# Side chains at the interface of a minibinder and PTS sugar transporter subunit IIB

The target was the bacterial PTS sugar transporter subunit IIB.

Target sequence: MVKVLAICGNGMGTSMMIKMKVKKFLSGKGIDASVNSGSLGDSTSMIPLNDIIMCSKHIAANLKVPAGKHLIALTNLLDEKEFGPKLLEIVNS

Starting minibinder sequence: SNVPYEQASPEDRARLERLFRRSEREQFRLYRRQLKLPEDDPEVERLAQRMYAADERFFDELAAEGLSVRMAAGTIALEEEIRRQQRRVAQ

Backbone model:
């Protein structure tokens, strides 16, 4: 099971929509995944629990991601056309 | 400068707090509308897009003011901790 974390600036309804879109996309590809979301303030505690970290380019530039984990920097986390190919590249590697 | 919130100047802290509170108020207003809708309502996604745009504006405004994402992380973590403590006391 692949564990995906989406990090937003504020952990409100945007986070829920991102979780839903990413989960639906991965499920539609037959990929067994856990998708979580959190605010920038939660990132330090949540990153260790996940394999793939998705965030905006603003956040990515200042985020510490441990070796062995994957970081996906995006312009729009809600845009499947952007996140989809990037997720598949990592999962299929 | 890429310093933590605790080491930021009082002026930088005040600017960051104003930007964060403005973004938070806008996003909370949108979120409250979203909570009143069925999950399959097309407006749910439109509201999420607006909240995401508000986040992006916040970070663009930080960059324009010379404020760091690391400084913002401290602000957000502090605000979230205050809310958690308030919920525990209310229960």
């Amino acid at each position: 099971m692949v564990k995906v974390l989406a990090i937003c600036g504020n952990g409100m309804g945007t986070s829920m929509m991102i979780k839903m879109k990413v989960k639906k996309f991965l499920s539609g590809k037959g990929i067994d995944a856990s998708v979580n979301s959190g605010s920038l303030g939660d990132s330090t505690s949540m990153i260790p629990l996940n394999d793939i970290i998705m965030c905006s380019k603003h956040i990515a530039a200042n985020l510490k991601v441990p070796a062995g984990k994957h970081l996906i920097a995006l312009t729009n986390l809600l845009d499947e056309k952007e996140f989809g190919p990037k997720l598949l590249e990592i999962v299929n590697s | 400068s890429n310093v933590p919130y605790e080491q930021a100047s009082p002026e930088d802290r005040a600017r960051l707090e104003r930007l964060f509170r403005r973004s938070e108020r806008e996003q909370f207003r949108l979120y409250r509308r979203q909570l009143k809708l069925p999950e399959d309502d097309p407006e749910v996604e439109r509201l999420a897009q607006r909240m995401y745009a508000a986040d992006e504006r916040f970070f663009d405004e930080l960059a324009a003011e010379g404020l760091s994402v690391r400084m913002a992380a401290g602000t957000i973590a502090l605000e979230e901790e205050i809310r958690r403590q308030q919920r525990r006391v209310a229960q």

All structures and binding outcomes here were predicted by computer, not measured.

## Helices 2 and 3 beside target Thr14 and Ile59

The variant Y31F+Y52F+V69L was predicted to improve binding and became the best design so far. On binder helix 2, Phe52 gave up tyrosine's hydrogen bond to the target Thr75 backbone, but gained a backbone hydrogen bond to target Thr14 and contact with Ser56. On helix 3, the longer Leu69 reached target Ile59 as well as Leu40 and Asn62. Phe31, on helix 1, stayed against target Met12 and Gly13. Closer nonpolar packing may have helped, though no edit was tested alone.

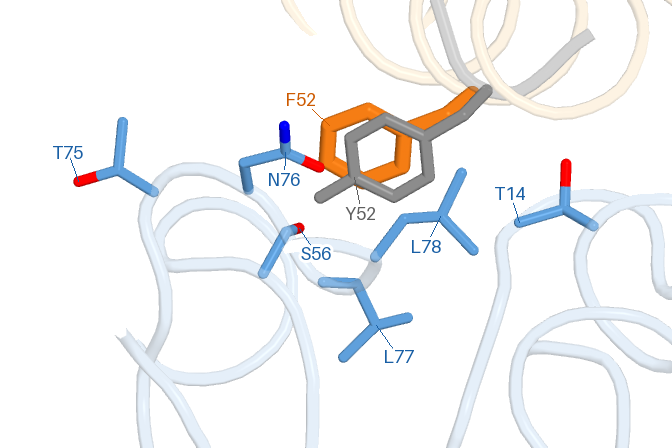
Y52F near target Thr14, Ser56 and Thr75 to Leu78, with the old side chain gray, the new one orange and target residues blue. Each close-up shows one of several predicted models, with close polar atoms joined by dashes; the text goes by what most predictions agree on, which may be fewer bonds.

With M51L+F59E+L69V, the modelled interface deteriorated sharply. The binder could no longer be placed reliably. Its Phe59, on helix 2, had lain against target Gly9, His58 and Ile59, where burying a carboxylate would probably be costly. The other edits altered side chains that had met target Gly13 and Ile59, and may have contributed.

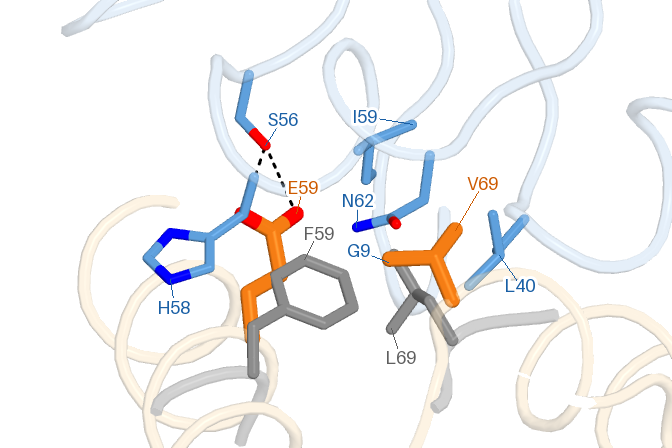
F59E+L69V with target Gly9, Leu40, His58, Ile59 and Asn62.

Q27Y+F31M+F52T+E56L was expected to be a much weaker binder. No dependable complex emerged, leaving only the old contacts as clues. Threonine was probably too small to replace the binder's Phe52 ring, and leucine could not reproduce the side-chain hydrogen bonding of Glu56, whose partners were target Ser56 and His58.

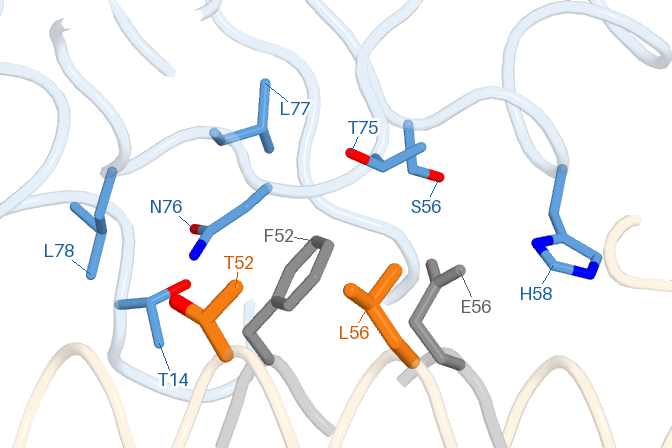
F52T+E56L with target Thr14, Ser56, His58, Asn76 and Leu77.

## Around the target's Gly9 to Thr14 segment

F20M+M51G greatly improved the modelled interface, and both edits were carried forward. Binder Phe20, on helix 1, had only grazed target Asn10, and Met20 found no lasting partner. On helix 2, Met51 had rested on target Gly13, whereas Gly51 just brushed Thr14. Binder Gln27, Gln34 and Asp55 gained packing against target Gly11, Gly13 and Asn10, respectively. On helix 3, Ala77 left target Gly41, and Glu80 lost both a hydrogen bond to target Ser39 and a potentially repulsive approach to Asp42. Removing the bulk at position 51 plausibly let the target segment settle closer, although that edit was not isolated.

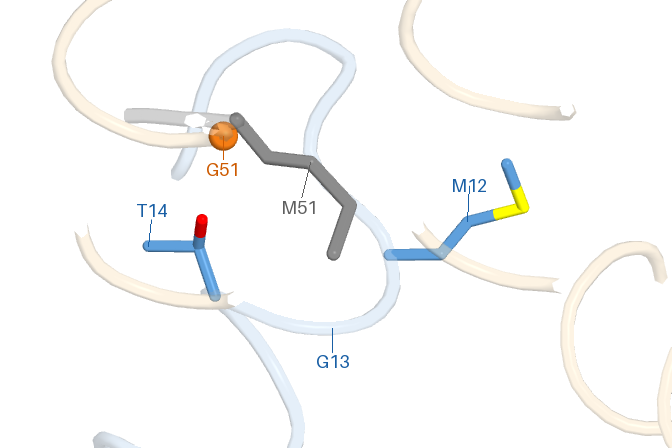
M51G with target Met12, Gly13 and Thr14.

A77S+E81K left predicted binding about the same and was not kept. On binder helix 3, Ser77 only skimmed the target, as alanine had, while Lys81 exchanged packing on target Met12 for a hydrogen bond to Asn10. Gains elsewhere, including binder Val44 against target Met17, may have offset lost hydrogen bonds to target Ser56 and His58.

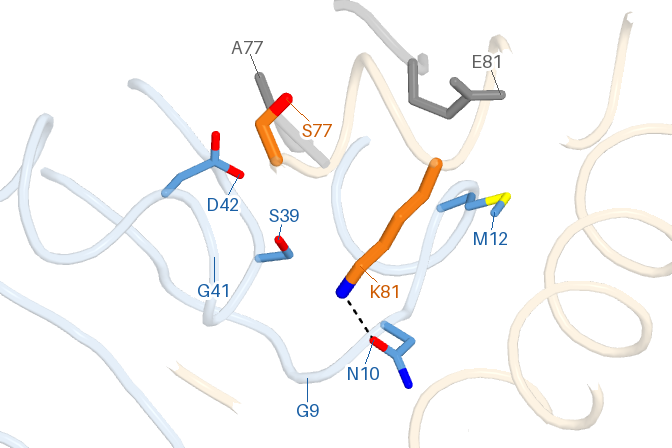
A77S+E81K near target Asn10, Met12, Ser39 and Asp42, with the old binder superimposed on the new pose.

For E24R+Q34L+A63K, the modelled interface was essentially unchanged, and the best design so far stood. Binder positions 24 and 63 had no persistent target contact before or after. Leu34 lay against target Gly13 as glutamine had, suggesting that this contact did not need an amide.

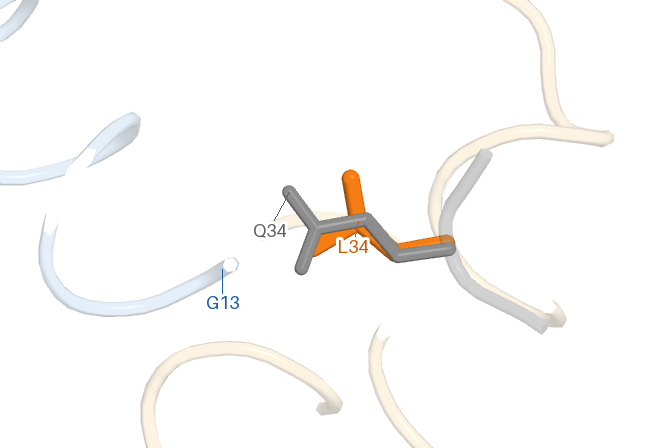
Q34L with target Gly13.

Q34L+L69V+L78E was predicted to impair binding severely. The binder's Leu78, on helix 3, had nestled among target Met12, Ser15, Gly38 and Ser39, but Glu78 held none of them. Val69 fell short of target Ile59, and although Leu34 reached target Met16, binder Phe28 and Phe31 lost packing. Since Leu34 had just been tolerated and Val69 was in the starting design, the new charge at 78 was the likeliest cause, perhaps compounded by shortening residue 69.

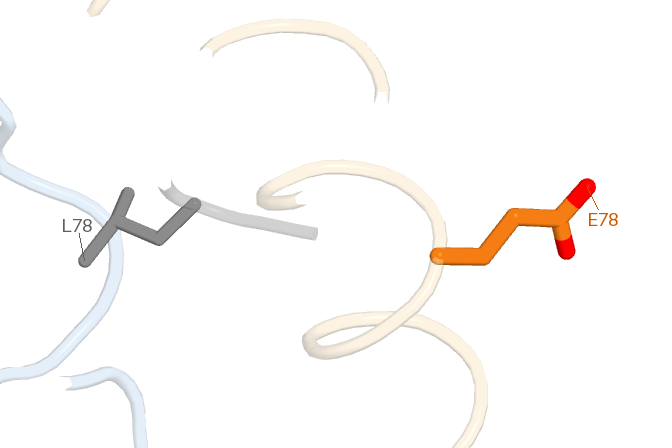
L78E, with the old binder superimposed on the new pose and no target residue near enough to draw.

F28R+D55E gave what was expected to be a far weaker binder. Arg28, on helix 1, preserved phenylalanine's contact with target Met12. Binder Asp55 had hydrogen-bonded to the backbone of target Gly9, Asn10 and Gly11, whereas Glu55 held only Gly9, and binder Gln27 also let go of this loop. A carboxylate must be placed precisely to engage successive backbone NH groups, and the extra methylene probably spoiled that fit.

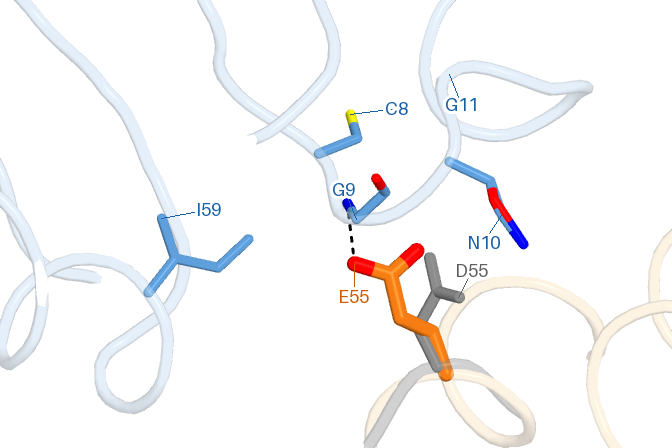
D55E with target Cys8 to Gly11 and Ile59.

## Helices 1 and 2 along target Met12 to Met17

The modelled interface deteriorated with F31L+G74E. Binder Phe31 had spanned target Met12, Gly13 and Met16, but Leu31 reached only Met12, which in turn lost binder Phe28 and Leu78. Position 74, on helix 3, gave up just a glancing contact with target Gly41. Loss of the broad aromatic face therefore seemed the more likely explanation.

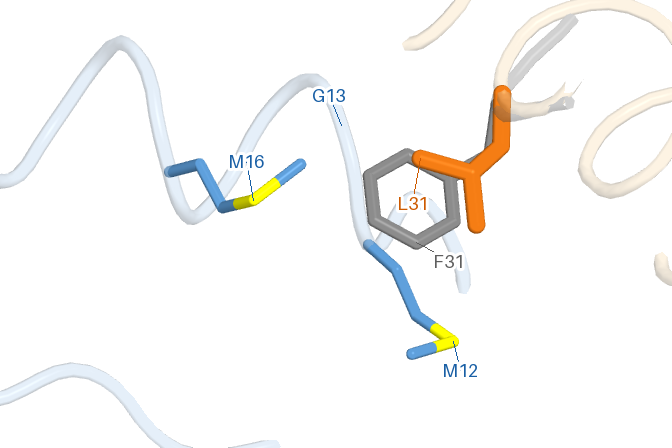
F31L with target Met12, Gly13 and Met16.

Q27M+Q34N was predicted to impair binding greatly, and it yielded no trustworthy bound arrangement. These binder helix 1 glutamines had lain against target Asn10, Gly11 and Gly13. Methionine removed a polar group and asparagine shortened the reach, but the contacts could not show which mattered.

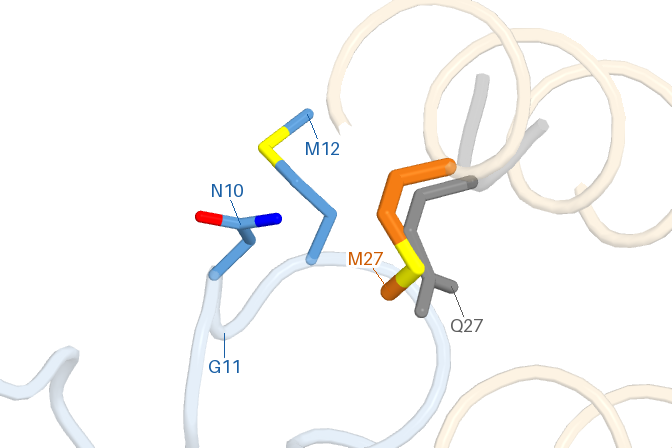
Q27M with target Asn10, Gly11 and Met12.

A much weaker binder was also expected from E24V+A48K+Q49N. Its position on the target was uncertain. On binder helix 2, Ala48 had sat against target Met17 while making a backbone hydrogen bond to Thr14, a close approach that probably suited a long, charged lysine poorly. Shortening binder Gln49 may also have cost its hydrogen bond to target Asn76 and its contact with target Leu78.

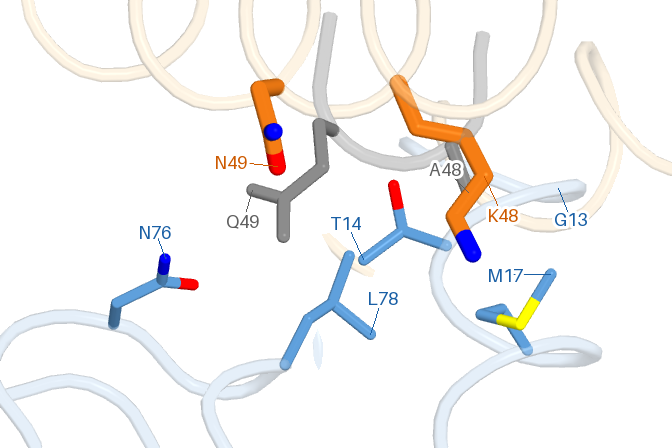
A48K+Q49N near target Thr14, Met17, Asn76 and Leu78, with the variant superimposed on the earlier design's pose.

A48L+L78N made the modelled interface deteriorate markedly. Binder Leu48 touched target Gly13 and Met17, but the backbone hydrogen bonds from positions 48 and 52 to target Thr14 disappeared, as though the larger side chain had propped the helix away. Binder Asn78, like Glu78 earlier, lost leucine's contacts around target Met12 and Ser39. Either edit could have been responsible.

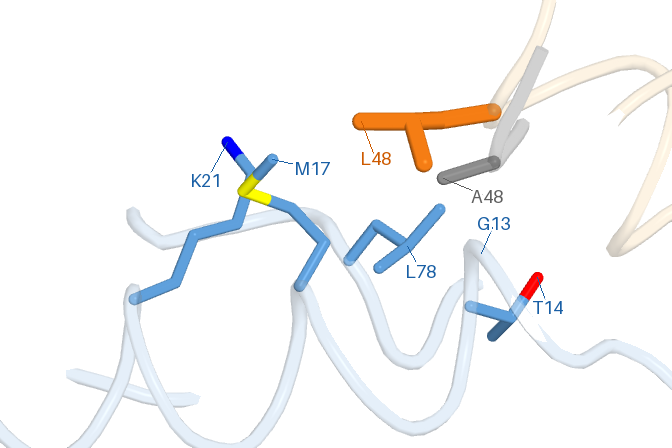
A48L with target Gly13, Thr14, Met17 and Lys21.

## The aromatic positions and their polar neighbours

E24H+F52I+F58N+L69I was expected to be a far weaker binder, with no reliable model of the complex. Binder Phe52 had bridged target Thr14, Ser56 and Thr75 to Leu77. Isoleucine, like the threonine tried earlier, is β-branched and lacks a ring, so hydrophobicity alone may not have sufficed. Binder Phe58 had hardly met the target, but replacing it could have disturbed the binder's own fold.

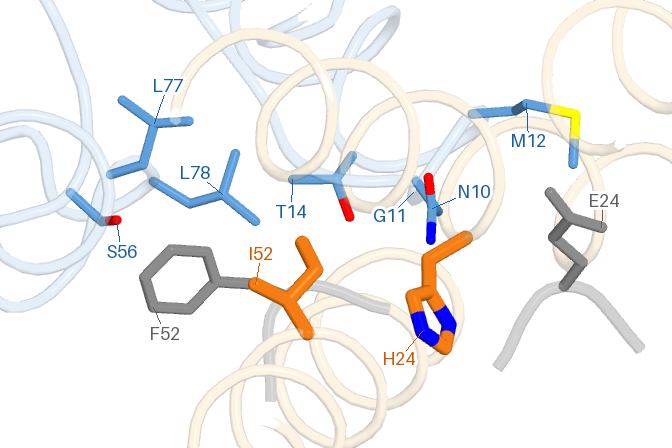
E24H+F52I near target Asn10, Met12, Thr14, Ser56 and Leu77, with the variant superimposed on the earlier design's pose.

With F31L+Q49L, binding was predicted to be strongly impaired. Binder Leu31 retained only a faint contact with target Gly13, and the binder's Leu78 again came away from target Met12. Leu49 still met the target's Leu78 but could not hydrogen-bond to Asn76. The drop exceeded that of the earlier Leu31 variant, consistent with a useful role for the Gln49 amide.

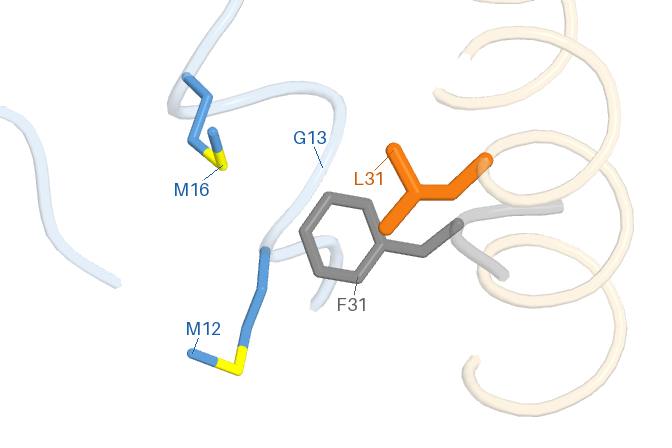
F31L beside target Met12, Gly13 and Met16.

M20F+F28R+T75F+V89A was expected to be a stronger binder and became the best design so far. Binder Phe20 again brushed target Asn10, Arg28 stayed on target Met12, and positions 75 and 89 on helix 3 made no sustained target contact. Binder Gln27 shifted from target Gly11 to Met12, while Glu39 and Val44 picked up target Met20 and Met17. Asp55 lost part of its hold on the target loop.

These mixed changes did not clearly explain the gain. They did support two earlier inferences: that D55E had been the harmful partner of F28R, and that M51G had mattered more than F20M.

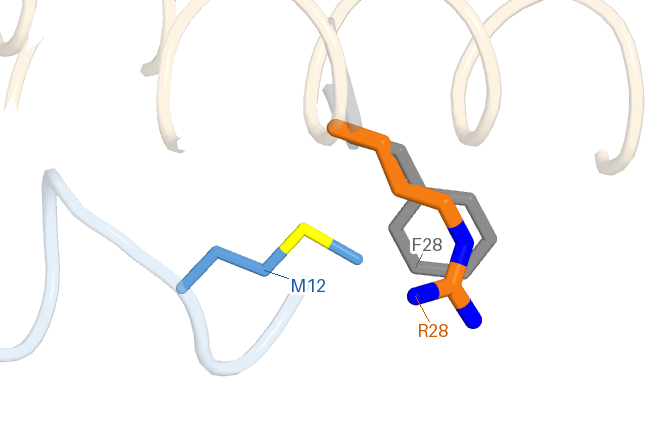
F28R with target Met12.

The modelled interface deteriorated steeply with Q34S+E56K+A77T. Binder Glu56 had hydrogen-bonded to target Ser56 and His58, whereas Lys56 scarcely reached His58. Together with the earlier Leu56 variant, this suggested a need for a hydrogen-bond acceptor. However, the short Ser34 also lost target Gly13, and Thr77 only grazed target Gly41, so the cause may have been shared.

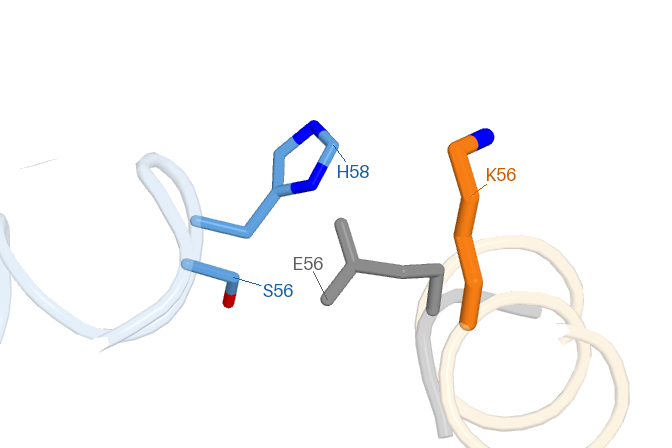
E56K with target Ser56 and His58.

## The whole interface

The best design overall came from M20F+F28R+T75F+V89A and was predicted to bind far more strongly than the starting minibinder. With position 20 restored, its net edits were F28R+Y31F+M51G+Y52F+V69L+T75F+V89A.

Final sequence: SNVPYEQASPEDRARLERLFRRSEREQRRLFRRQLKLPEDDPEVERLAQRGFAADERFFDELAAEGLSLRMAAGFIALEEEIRRQQRRAAQ

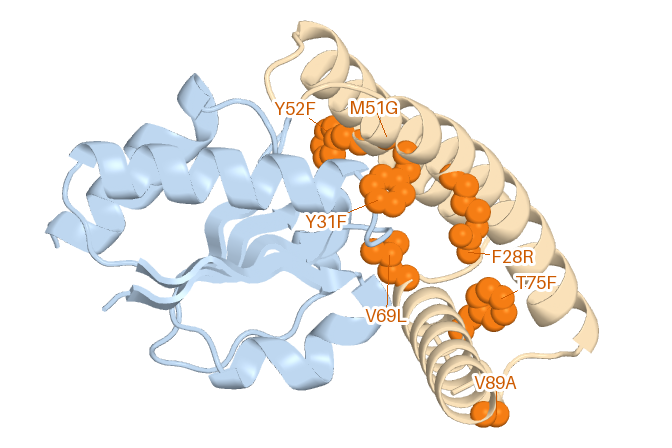
The final complex, with the target pale blue, the binder pale orange and side chains that differ from the start as orange spheres.

The predictions favored a binder whose helix 2 lay close to target Gly13, Thr14 and Met17, with small residues at 48 and 51. Around these they favored broad nonpolar side chains: Phe31 on target Met12 and Met16, Phe52 between target Thr14 and Leu77, Phe59 on target His58 and Ile59, and Leu69 on target Leu40 and Ile59. Binder Leu78 also seemed worth keeping, although it was not among the final model's contacts.

The preferred polar residues had the reach and chemistry for particular partners: Asp55 for the target Gly9 and Asn10 backbone, Glu56 for target Ser56 and His58, and Gln49 for target Asn76. Binder Gln27 and Gln34 lined target Asn10 to Gly13, with leucine tolerated at 34. Glu45 formed a salt bridge with target Lys21 but was never edited.

The predictions disfavored variants with bulk at binder position 48, no ring at 31, 52 or 59, a shorter side chain at 34, a longer acid at 55, no acid at 56, or a polar residue at 78. Because the edits always came in groups, each of these preferences remained an inference.